# Shaping a nanobody against ferrous iron transport protein A

The surface this nanobody covers is built mainly from strands of its target, ferrous iron transport protein A from a Saprospiraceae bacterium, and is bordered by loops and a short helical stretch. All structures and outcomes here, whether gains, losses or no change, are computational predictions rather than measurements.

Target sequence: MSIELNRPYIILTIRDHELAARMVALGICPGTEFRMVRSHKYMSTYIIEVQGRQFALRREELDQIMFQ

Starting nanobody: QVQLQESGGGLVQPGGSLRLSCAASGFTVRTAVMGWFRQAPGKEREFVAASLSSAGVTNYADSVKGRFTISTDNAKNTVYLQMNSLNSGDTAVYYCAANRGSPVNVREASGYDYWGQGTQVTVSS

Numbering runs sequentially along each chain, with no antibody scheme. The binder's CDR3 pairs backbone to backbone with the target strand carrying Ile65 and Phe67, while CDR1 and CDR2 meet target Leu12, Thr13, Arg15 and Met66. At the edge, binder Glu108 forms a salt bridge with target Arg7.

Each mutant is compared with the working design, the best so far. Substitutions always refer to the binder.

## N105A

Q: Binder Asn105, in CDR3, rests against target Phe67 and Gln68. What happens when it is trimmed to alanine?

A: The substitution is expected to reduce affinity. No reliable bound arrangement emerges, so alanine's contacts are unknown. A methyl group may cover too little of the strand's end.

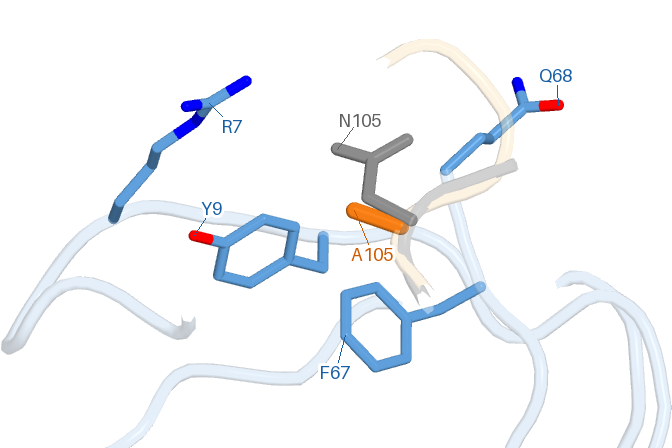
N105A near target Phe67 and Gln68, with the old side chain gray, the new one orange and target residues blue. Each close-up shows one of several predicted models, with close polar atoms joined by dashes; the description keeps to bonds found in a majority of the models.

## S51F

Q: Binder Ser51, in CDR2, only grazes target Met66. How does a phenylalanine fare here?

A: It is expected to enhance affinity, and S51F joins the working design. Phe51 makes no persistent contact with the target, so the contacts do not explain the gain. The ring might support the binder's own loops.

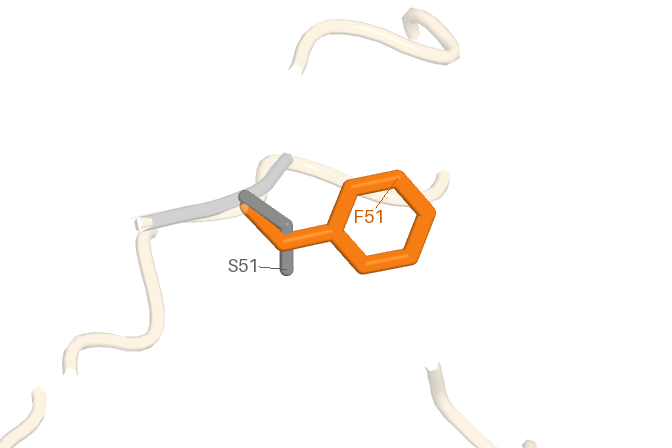
S51F, with no target residue near enough to be drawn.

## N105D

Q: Aspartate resembles binder Asn105 in shape but is charged. How does it do beside target Phe67 and Gln68?

A: N105D is expected to reduce affinity sharply. The complex cannot be modelled with confidence. Partly burying a carboxylate against an aromatic ring could be costly.

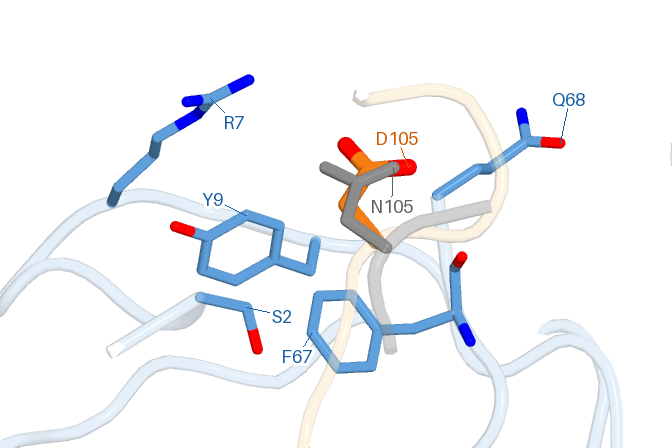
N105D, overlaid on the working design's pose, near target Phe67 and Gln68.

## S102M

Q: Binder Ser102, in CDR3, hydrogen-bonds through its backbone to target Arg15. What does methionine do in its place?

A: A large reduction in affinity is expected, and the binder's placement becomes uncertain. Although the bond belongs to the backbone, serine's small polar side chain may help the loop present it.

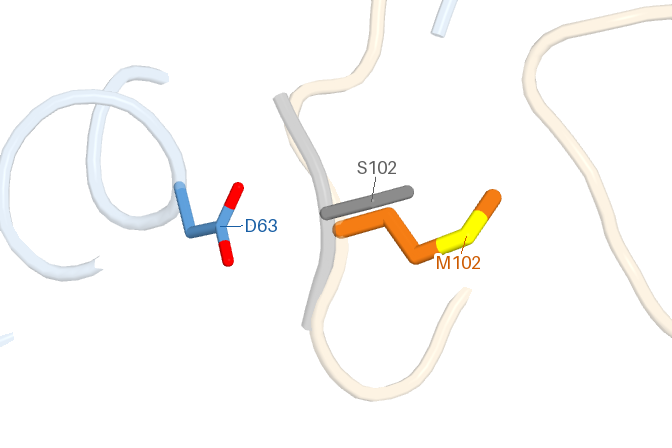
S102M near target Asp63.

## L52I

Q: Binder Leu52, in CDR2, lies against target Arg15 and Met66. What follows from switching to its isomer, isoleucine?

A: This is expected to reduce affinity greatly, and no dependable pose results. Isoleucine branches closer to the backbone, which may spoil the fit even though size and hydrophobicity are preserved.

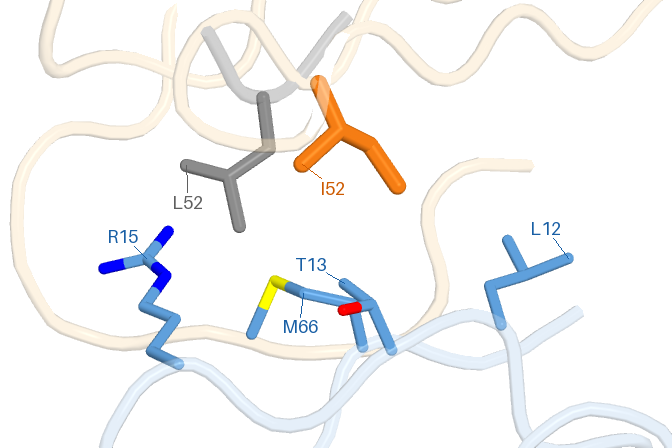
L52I near target Arg15 and Met66.

## P103V

Q: Binder Pro103, in CDR3, touches target Ile3, Leu62 and Asp63. How does valine compare?

A: Valine is expected to reduce affinity substantially. The model settles on no trustworthy complex. Perhaps a short, branched side chain alters the loop without reaching any more of the target in return.

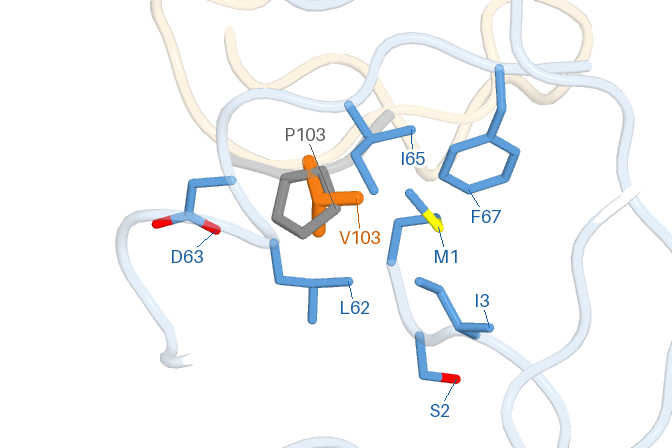
P103V near target Ile3, Leu62 and Asp63.

## N105M

Q: Methionine offers a longer, nonpolar alternative to binder Asn105. What is its effect next to target Phe67 and Gln68?

A: Expected affinity is much reduced, with no convincing docked structure. Since smaller, charged and longer replacements all lose, the site may need asparagine's particular combination of compactness and neutral polarity.

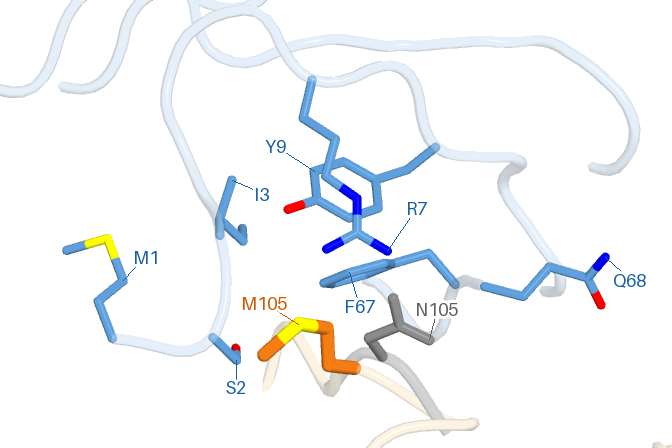
N105M, overlaid on the working design's pose, near target Phe67 and Gln68.

## V104F

Q: Binder Val104, in CDR3, forms backbone hydrogen bonds with target Ile65 and Phe67 and leans on Met66. What if it becomes phenylalanine?

A: The mutant is expected to reduce affinity by a wide margin, and its binding mode is unresolved. Valine suits an extended strand, whereas a bulky ring could push the paired backbones apart.

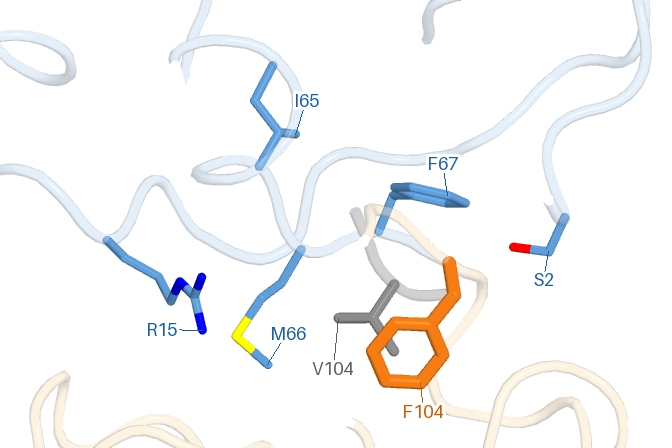
V104F near target Ile65, Met66 and Phe67.

## V106I

Q: Binder Val106, in CDR3, contacts target Leu12 and Met66 and pairs with the backbone of Phe67. What difference does isoleucine's extra carbon make?

A: It is expected to reduce affinity markedly. No pose is secure enough to inspect, but the space between Leu12 and Met66 may already be full.

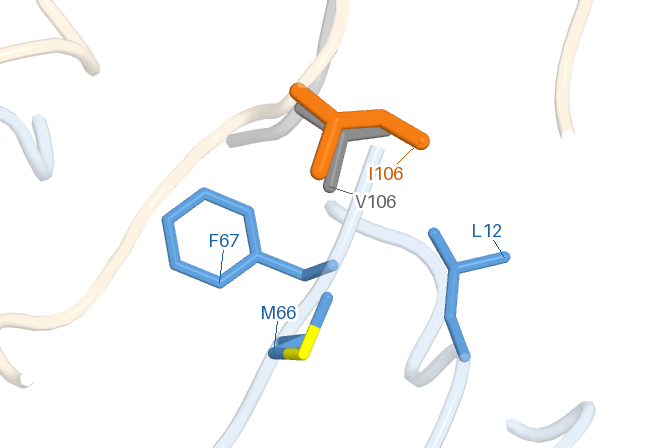
V106I near target Leu12, Met66 and Phe67.

## N105A in the S51F background

Q: With Phe51 now present, what does alanine do in place of binder Asn105, the neighbor of target Phe67 and Gln68?

A: This time it is expected to reduce affinity steeply, again without a reliable complex. Whatever Phe51 contributes, it does not appear to make up for the missing amide.

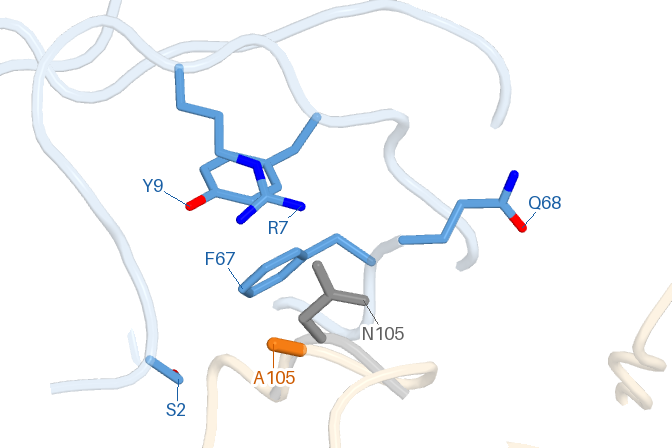
N105A, overlaid on the working design's pose, near target Phe67 and Gln68.

## P103Y

Q: What happens when binder Pro103, which meets target Ile3, Leu62 and Asp63, gives way to tyrosine?

A: P103Y is expected to enhance affinity greatly, and the working design becomes S51F+P103Y. Tyr103 keeps proline's partners, extends to target Met1, Arg59 and Phe67, and hydrogen-bonds to the backbone of Met1. Its own backbone bonds to both the backbone and the side chain of target Asp63.

Replacing proline frees a backbone NH, but valine has one too. The advantage therefore probably depends on the long aromatic side chain and its hydroxyl, which bridge the target's helix and N-terminus.

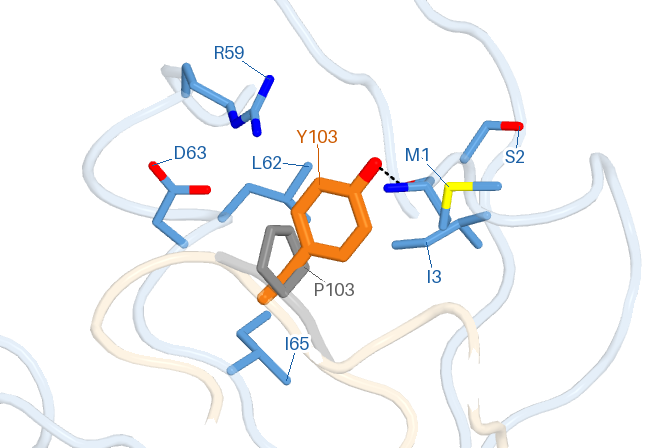
P103Y near target Met1, Ile3, Arg59, Leu62 and Asp63.

## N99H

Q: Binder Asn99, in CDR3, hydrogen-bonds to target Arg15. How does histidine perform there?

A: It is expected to reduce affinity considerably. His99 has no lasting target contact, and the backbone bond from binder Arg100 to Arg15 disappears. Binder Tyr103 also loses its packing on target Arg59 and a backbone bond to Asp63. This spread suggests that Asn99 helps position the whole loop.

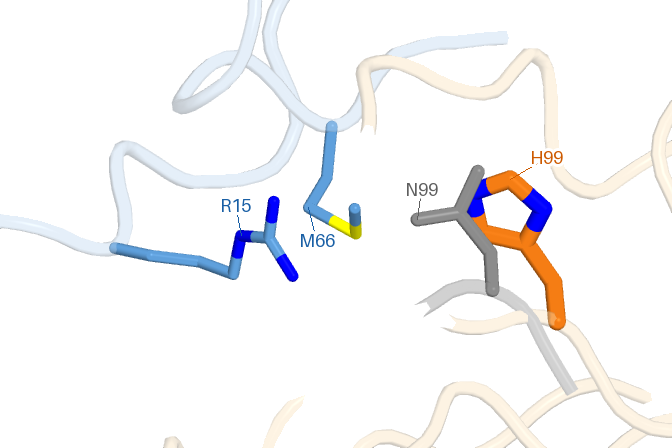
N99H near target Arg15 and Met66.

## V106I in the S51F+P103Y background

Q: Binder Val106 still sits on target Leu12 and Met66, its backbone bonded to Phe67. What does isoleucine do now that Tyr103 is present?

A: Again, a large reduction in affinity is expected. Ile106 retains valine's contacts, but binder Asn59 no longer touches target Leu12. The added carbon may crowd this neighbor, though that loss alone hardly explains so large an effect.

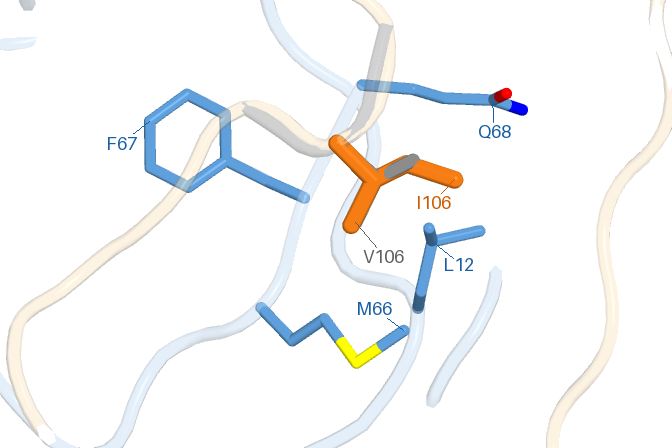
V106I near target Leu12, Met66 and Phe67.

## A55Y

Q: Binder Ala55, in CDR2, just brushes target Thr13. What comes of putting tyrosine here?

A: A55Y is expected to reduce affinity strongly, and the model cannot place the binder with assurance. A light contact need not mean spare room, and this turn may be unable to house a large ring.

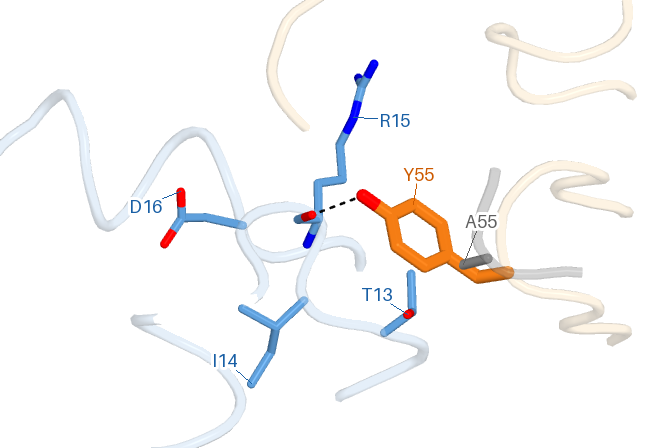
A55Y near target Thr13, Ile14, Arg15 and Asp16.

## N99Q

Q: Glutamine carries the same amide that binder Asn99 offers to target Arg15, one carbon farther out. What is the result?

A: The longer side chain is expected to reduce affinity a great deal. No credible pose is obtained. Hydrogen bonds are sensitive to distance and angle, so the amide's position probably matters as much as its presence.

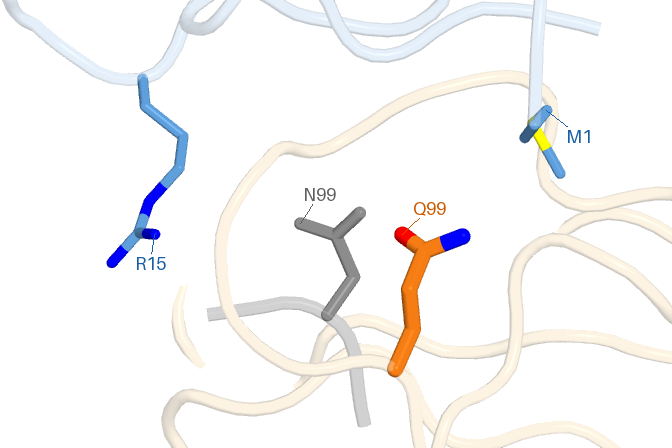
N99Q near target Met1 and Arg15.

## S102Y

Q: Binder Ser102 directs its backbone toward target Arg15. How does tyrosine, with its hydroxyl on a ring, compare?

A: Expected affinity is heavily reduced, and the bound geometry is left in doubt. Like methionine, tyrosine may be too large for this bend in the loop.

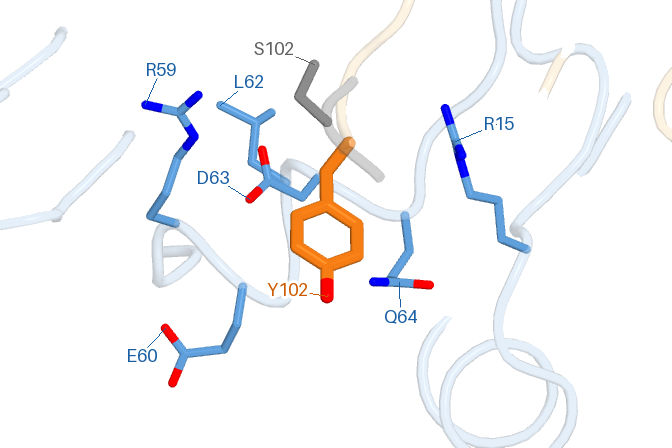
S102Y, overlaid on the working design's pose, near target Arg15, Arg59 and Asp63.

## N99K

Q: What if lysine replaces binder Asn99, the hydrogen-bond partner of target Arg15?

A: This substitution is expected to reduce affinity severely. Lys99 finds no stable partner on the target, and binder Arg100 and Tyr103 lose the same contacts as with histidine. Lysine cannot accept a hydrogen bond from arginine and may repel it, but the shared problem at this position is probably the loss of a short, well-placed acceptor.

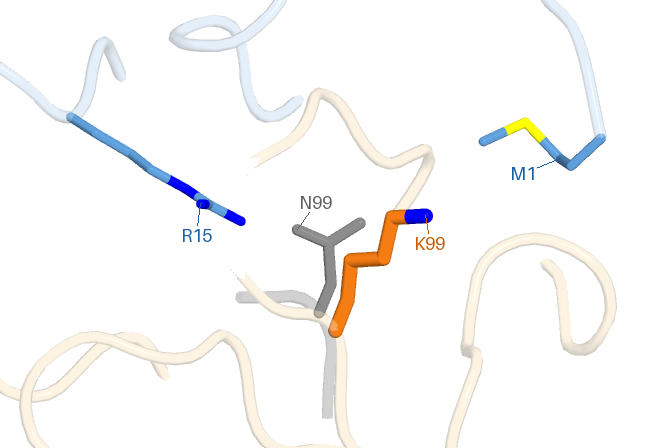
N99K near target Met1 and Arg15.

## S102D

Q: Binder Ser102 bonds through its backbone to the positively charged target Arg15. What does a negatively charged aspartate do here?

A: It is expected to reduce affinity drastically, with no well-defined complex. Nearby target Asp63 might repel it. With methionine and tyrosine also losing, the simplest inference is that the loop needs serine's small, uncharged side chain.

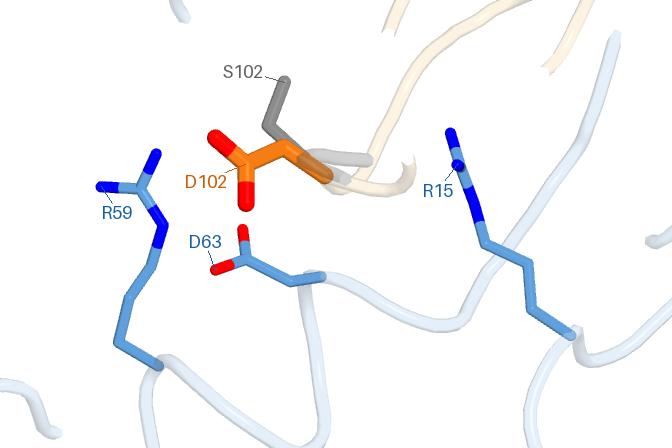
S102D, overlaid on the working design's pose, near target Arg15, Arg59 and Asp63.

## The resulting design

The best design overall is S51F+P103Y. It is expected to enhance affinity greatly over the starting nanobody, although its modelled interface carries only moderate confidence.

Final sequence: QVQLQESGGGLVQPGGSLRLSCAASGFTVRTAVMGWFRQAPGKEREFVAAFLSSAGVTNYADSVKGRFTISTDNAKNTVYLQMNSLNSGDTAVYYCAANRGSYVNVREASGYDYWGQGTQVTVSS

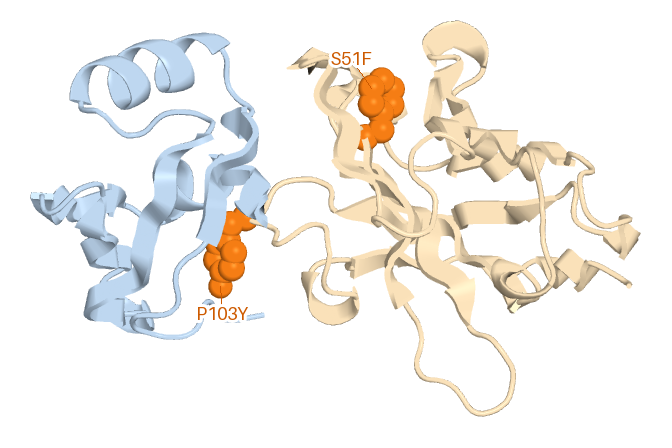
The whole final complex, with the target pale blue, the binder pale orange and the side chains that differ from the start as orange spheres.

## What this target wants from a binder

The predictions favor a CDR3 that pairs with the target strand from Ile65 to Phe67, using compact valines at binder positions 104 and 106 and a neutral asparagine at 105. Target Met66 is the hydrophobic hub, covered by those valines and by binder Val33, Leu52 and Val57. Around target Arg15, the models prefer binder Asn99 as a short hydrogen-bond acceptor, a small Ser102, and leucine over isoleucine at 52.

Extra bulk is favored at binder position 103, where tyrosine reaches target Met1, Ile3, Arg59, Leu62, Asp63 and Phe67, and at 51, where phenylalanine seems to act indirectly. The predictions argue against larger side chains at 55, 99, 102, 104 and 106, and against added charge at 99, 102 and 105. Even conservative swaps are disfavored where the binder already fits closely.